Interviewer: Which surface does this nanobody cover on its target, the acyl carrier protein of Myxococcus xanthus?

The target is MCDIVKLIVKDHSGADFESITPEARLIEDLGMDYLDHIEFVMDLEDTFVIEIPDEEAEKIITVGDACDYVIKNLPD

The starting binder is QVQLVESGGALVQPGGSLRLSCAASGFPVSRAVLRWYRQAPGKEREWVAGMAGRRGSTSYEDSVKGRFTISRDDARNTVYLQMNSLKPEDTAVYYCNVFRRREYWGQGTQVTVSS

Here is the predicted structure of the unmutated complex.
């Protein structure tokens, strides 16, 4: 699951794939702006077919946070 | 309902090129994460290349960077792997992988690089 998330992170950040580690912060380290983060969250919802409420989206700071959320909320 | 049909595997000499195709049906490839894997005899299946569906950014395993290119044709709903400068260590069964909600795998196509 986290390998899927990392590919989506690259899609919205343009960062080198090797720099996309669980500890990397989406905005501060990987160069996403505010709109990139919103679109990233929407892409997670579409790709995994899950819902990410705004209050949960605000807690997705790092790549690891995104991975943890999708793993916890994947319907399978 | 989801089907992946791979083609293009062949025997080729070192330094040669091949293009693998993976025709998808059941949902648009532009809404999925697309990956190629390969498995050599006696080895674990390994990731080769990936493409996110939305903006189409690509990523590659180090040993294939600069030689392999993943791409897609949204109108034909098909994923490609262009393989250039092929080496004997590229010999493997190549598998198409598509993720949306769950994983889907193709049957694989054999690529053999030998003199």
């Amino acid at each position: 699951m986290c390998d899927i998330v990392k590919l989506i992170v690259k899609d919205h950040s343009g960062a080198d794939f090797e720099s996309i580690t669980p500890e990397a912060r989406l905005i501060e380290d990987l160069g996403m702006d505010y709109l990139d983060h919103i679109e990233f969250v929407m892409d997670l919802e579409d790709t995994f077919v899950i819902e990410i409420p705004d209050e949960e989206a605000e807690k997705i700071i790092t790549v690891g946070d995104a991975c943890d959320y999708v793993i916890k909320n994947l319907p399978d | 309902q989801v089907q992946l049909v791979e083609s293009g595997g062949a025997l080729v000499q070192p330094g040669g090129s091949l293009r693998l195709s993976c025709a998808a049906s059941g949902f648009p490839v532009s809404r999925a994460v697309l990956r190629w894997y390969r498995q050599a005899p006696g080895k674990e299946r390994e990731w080769v290349a990936g493409m996110a569906g939305r903006r189409g950014s690509t990523s590659y395993e180090d040993s294939v960077k600069g030689r392999f290119t993943i791409s897609r044709d949204d109108a034909r709903n098909t994923v490609y792997l262009q393989m250039n400068s092929l080496k004997p260590e590229d010999t493997a069964v190549y598998y198409c992988n598509v993720f949306r909600r769950r994983e889907y795998w193709g049957q694989g196509t054999q690529v053999t690089v030998s003199s």

Designer: A mostly helical face, where the target's hydrophobic I4, L7 and I8 lie among the acidic D3, D11, D43 and D46. Numbering is sequential along each chain, with no antibody scheme. All structures and binding outcomes here are computed predictions, not measurements.

Interviewer: Is the binder replacement F99W predicted to improve binding, or is it a liability?

Designer: A large predicted liability. F99, in CDR3, sits against target M1, I4, T47 and F48. Tryptophan yields no reliable pose, perhaps because its larger ring overfills that site.

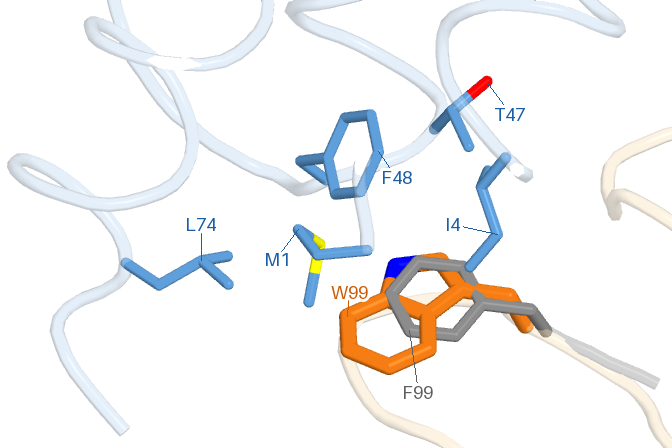
F99W beside target M1, I4, T47 and F48, with the old side chain gray, the new one orange and target residues blue. Only one of the repeated predictions is pictured each time, with dashes for its possible hydrogen bonds; a bond that most other predictions lack is treated as absent in the text.

Interviewer: Tell me plainly whether R54T helps or harms predicted binding.

Designer: Neither, really. In CDR2, arginine rests against target D43; threonine keeps that contact and adds a hydrogen bond, without a clear predicted gain. The parent sequence, our best so far, stays.

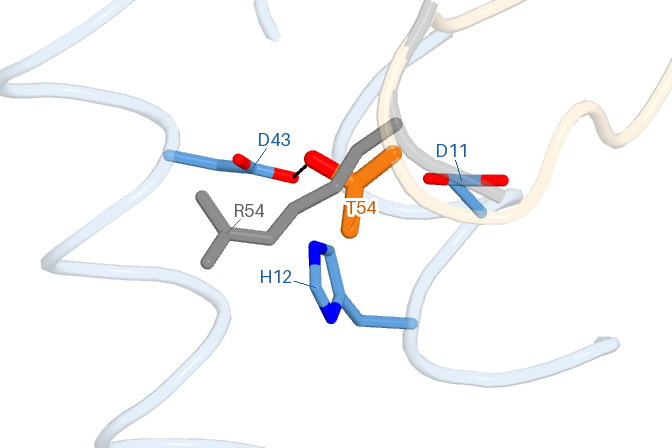
R54T near target D11, H12 and D43.

Interviewer: Is modelled binding better after G53P/S57R/R101H, or not?

Designer: Not. It's modelled as far worse. Originally, binder G53 has no steady contact, S57 hydrogen-bonds to target D11, and R101 meets target T47 and V49. The candidate has no dependable pose, and no single replacement can be blamed.

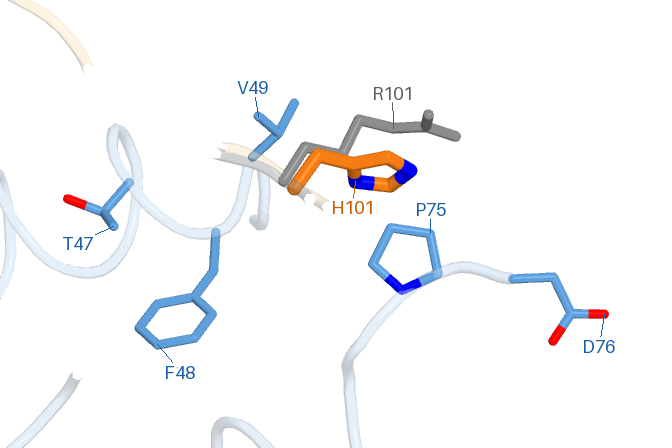
R101H near target T47, F48 and V49.

Interviewer: Does A52G/R54T/R55H make the binder bind better in the model?

Designer: Yes, predicted binding goes up, and this becomes the parent sequence. G52 only grazes target D11, where alanine packed. T54 hydrogen-bonds to target D11 and D43. H55 gives up arginine's salt bridge to target E39 but adds hydrogen bonds to D11. Shorter side chains may seat CDR2 better around that aspartate, though the credit is shared.

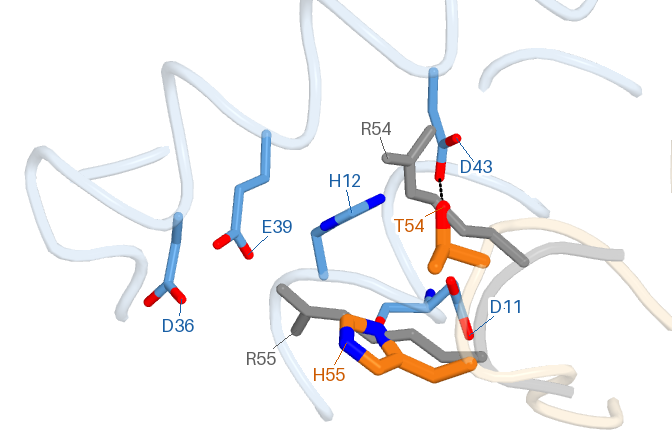
R55H and R54T near target D11, H12, E39 and D43.

Interviewer: How is the computed favourability of binding affected by S57R?

Designer: It goes up, and the replacement is kept. Arginine trades one hydrogen bond to target D11 for one to its backbone and reaches target G14. Binder T54 and H55 now touch target H12, although T54 and T58 each lose a backbone hydrogen bond. The longer, positive side chain plausibly suits this acidic surface.

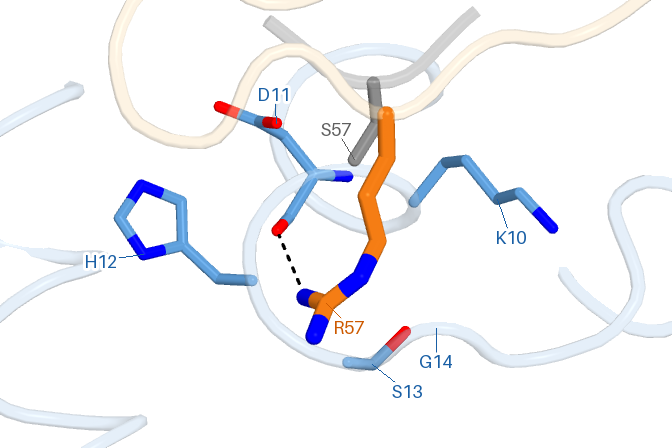
S57R near target K10, D11 and G14.

Interviewer: Is G52D/S59F/R101M an expected improvement or a liability?

Designer: A severe liability in the prediction, with no convincing pose. Binder G52 lies by target D11, so aspartate could bring repulsion. But the candidate also enlarges S59, against target F17, and removes the charge of R101, beside target V49, so the cause is unresolved.

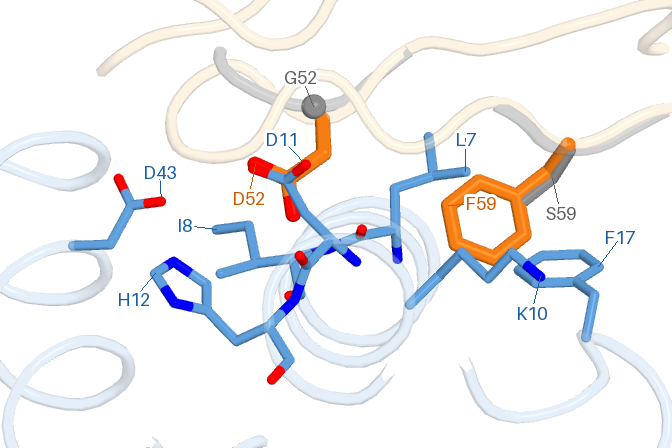
S59F and G52D laid onto the earlier design's pose, near target L7, D11 and F17.

Interviewer: Does the reversal T54R help or harm predicted binding?

Designer: It harms it. Arginine forms a salt bridge with target D43 but loses threonine's backbone hydrogen bond to target D11 and its contact with H12. Binder R57 also slips off target K10. This exchange was neutral earlier, so threonine's advantage seems to depend on the remodelled loop.

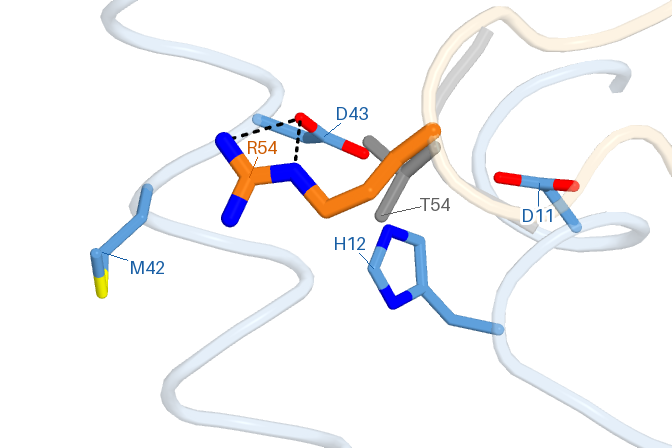
T54R near target D11, H12 and D43.

Interviewer: Is predicted binding better after T54P/R100V?

Designer: No, it's predicted to be much worse, with no trustworthy pose. Proline lacks the backbone NH and hydroxyl that threonine can offer target D11 and D43. Valine cannot keep R100's salt bridge to target D46. Either loss could matter.

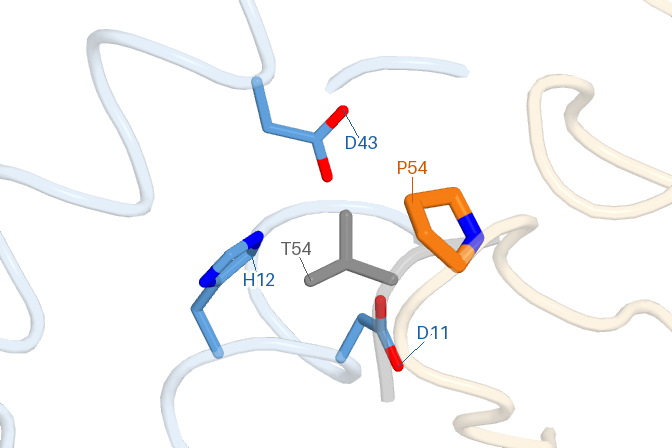
T54P laid onto the earlier design's pose, near target D11, H12 and D43.

Interviewer: Does G53P alone make the modelled binding better?

Designer: Yes, it rises, giving a new parent sequence. Glycine just brushes target D11; proline lightly touches target I8, D11, D43 and T47. Such faint contacts explain little, but proline may stiffen CDR2 in a useful shape.

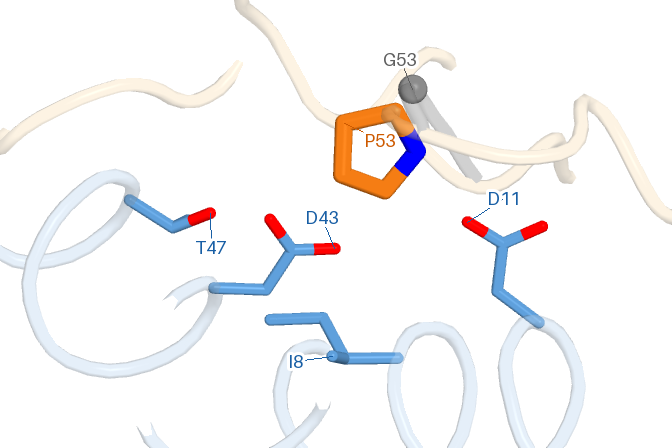
G53P near target I8, D11, D43 and T47.

Interviewer: What does G52P/F99I do to the computed favourability of binding?

Designer: It drops sharply, and no pose is credible. Proline may distort CDR2 where glycine skims target L7 and D11. Branched isoleucine may fit poorly where the flat ring meets target M1, I4, T47 and F48. The effects can't be separated.

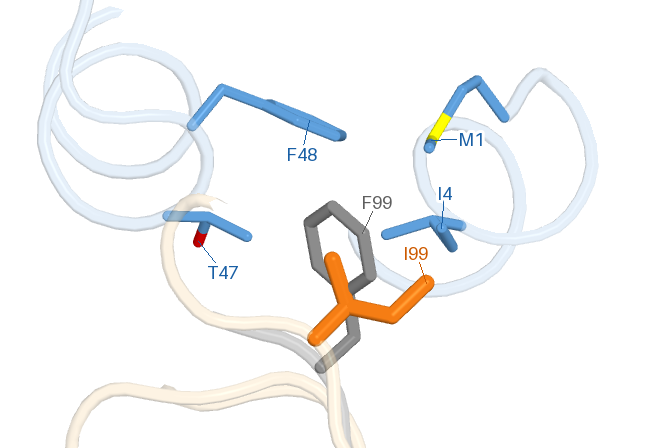
F99I near target M1, I4, T47 and F48.

Interviewer: Is R101K predicted to improve binding, or is it a liability?

Designer: Neither; it's neutral in the model, so arginine stays. Both residues lie against target V49 and hydrogen-bond to target T47, backbone to backbone, which needs no particular side-chain tip.

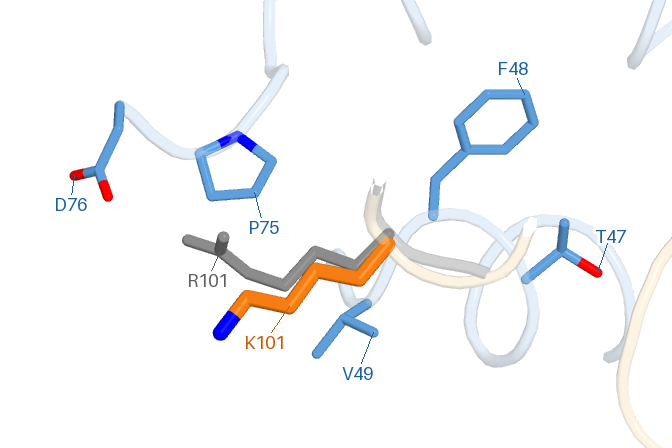
R101K near target T47, F48 and V49.

Interviewer: Plainly, does H55Q/F99L help or harm modelled binding?

Designer: It harms it greatly. Q55 preserves histidine's contacts with target D11, whereas L99 keeps target I4 and T47 but loses M1 and F48. That points toward the missing ring, though leucine isn't tested alone.

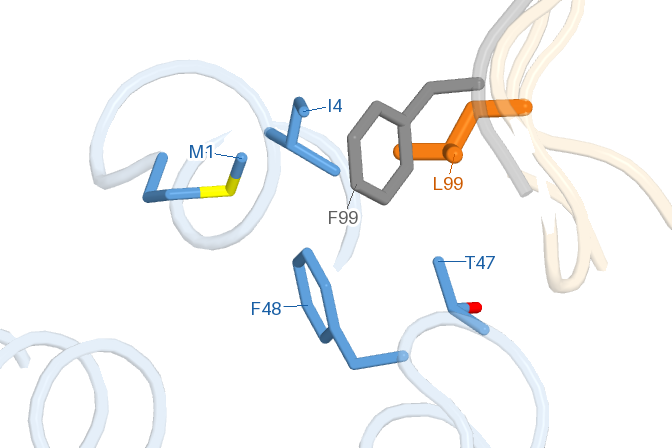
F99L near target M1, I4, T47 and F48.

Interviewer: Is binding expected to be better after T58I, or not?

Designer: Not. It's expected to be worse. Either side chain in this CDR2 position scarcely reaches target K10, and binder P53 even gains contact with target D11. The contacts don't explain the decline.

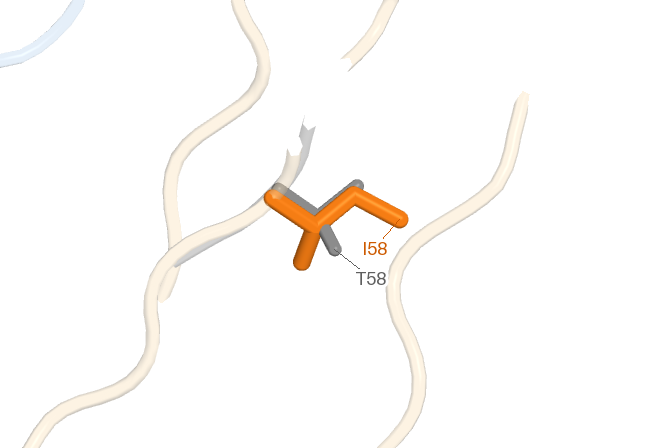
T58I, with no target residue close enough to be drawn.

Interviewer: Does V33F/G52R/S59N make the binder bind better in the prediction?

Designer: No, predicted binding is far worse, and the pose is uncertain. V33, in CDR1, nestles against target I4, L7 and I8, with G52 close by and S59 on target F17. All three replacements add bulk, so crowding is a reasonable guess.

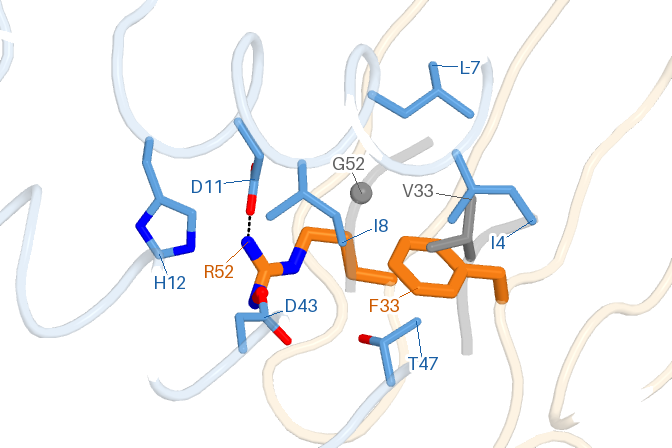
G52R and V33F near target I4, L7, I8 and D11.

Interviewer: How does P28T/R101H affect the computed favourability of binding?

Designer: It goes up, and both are carried forward. Position 28, in CDR1, has no steady contact either way. H101 keeps arginine's contacts with target T47 and V49 and adds a hydrogen bond to target D46's backbone, while binder P53 settles against target I8 and D11. Histidine is the more visible contributor, but it isn't isolated. The parent sequence now includes G53P/S57R/R101H, which fared so badly on the starting binder, so context evidently matters.

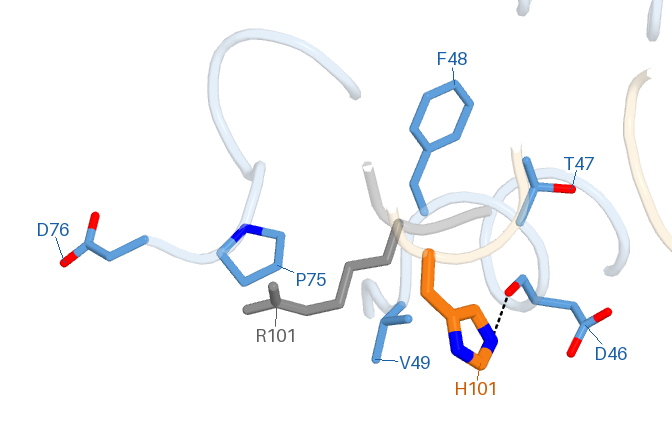
R101H near target D46, T47 and V49.

Interviewer: Is R35Y a predicted improvement or a liability?

Designer: A major predicted liability. Tyrosine, in CDR1, still lies on target I4 and L7 and hydrogen-bonds to the backbone of D3 and I4. But the salt bridge to target D3 is gone, which suggests the charge is important.

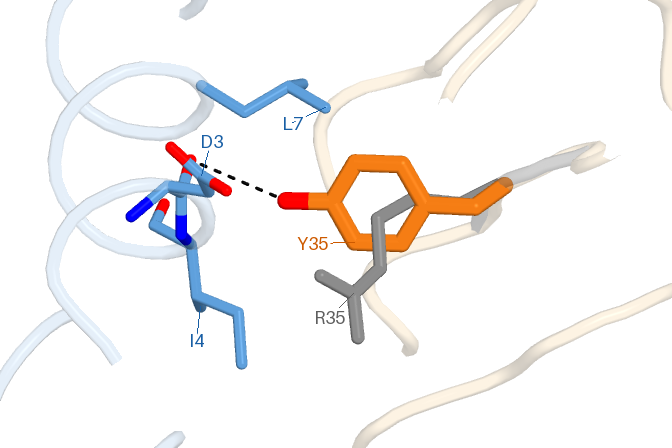
R35Y near target D3, I4 and L7.

Interviewer: Does G50D/S59T/R100K help or harm predicted binding?

Designer: It harms it badly, leaving no reliable pose. Aspartate puts charge where glycine grazes the target's hydrophobic L7, threonine adds a branch beside target F17, and lysine shortens the partner of target D46. The first looks most disruptive, but that is inference.

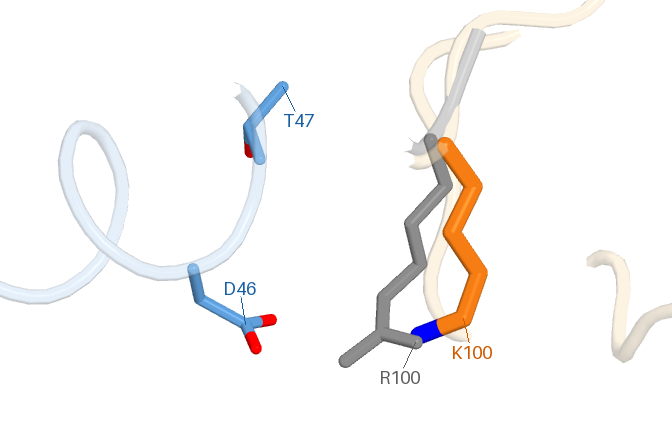
R100K laid onto the earlier design's pose, near target D46 and T47.

Interviewer: Which design comes out best overall?

Designer: The one carrying P28T/A52G/G53P/R54T/R55H/S57R/R101H. It has a confidently modelled interface and is predicted to bind far better than the start.

Its sequence is QVQLVESGGALVQPGGSLRLSCAASGFTVSRAVLRWYRQAPGKEREWVAGMGPTHGRTSYEDSVKGRFTISRDDARNTVYLQMNSLKPEDTAVYYCNVFRHREYWGQGTQVTVSS

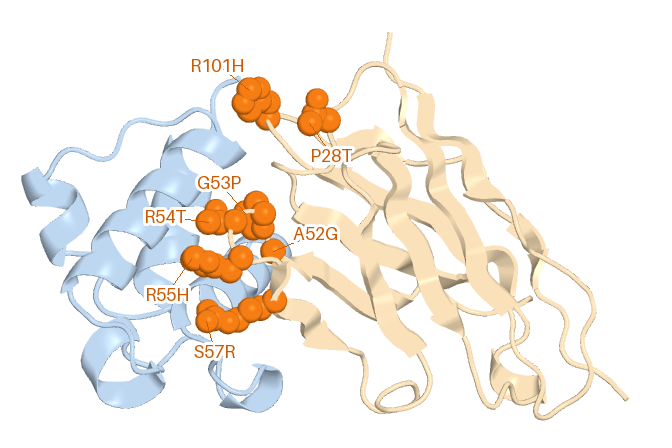
The whole final complex, target pale blue and binder pale orange, with side chains that differ from the start as orange spheres.

Interviewer: So what does this target want from a binder?

Designer: The predictions favor a closely fitted hydrophobic centre, with binder V33 on target I4, L7 and I8, and F99 against target M1, I4, T47 and F48. Around it, they favor positive partners for acids: binder R35 for target D3, and R31 and R100 for target D46. Binder W47 and S59 cover target F17, and K65 pairs with target E18, though these aren't tested individually.

They also favor a CDR2 that surrounds target D11 with hydrogen bonds, using a small residue at 52, proline at 53, then T54, H55, G56 and R57. At binder position 101, the best design has histidine bonding to the target's backbone.

They disfavor tryptophan at 99, tyrosine at 35, isoleucine at 58, and arginine at 54 once the loop is remodelled. Aliphatic residues at 99, and bulk or charge at 33, 50, 52 and 59, also look risky, although that evidence comes only from combined replacements.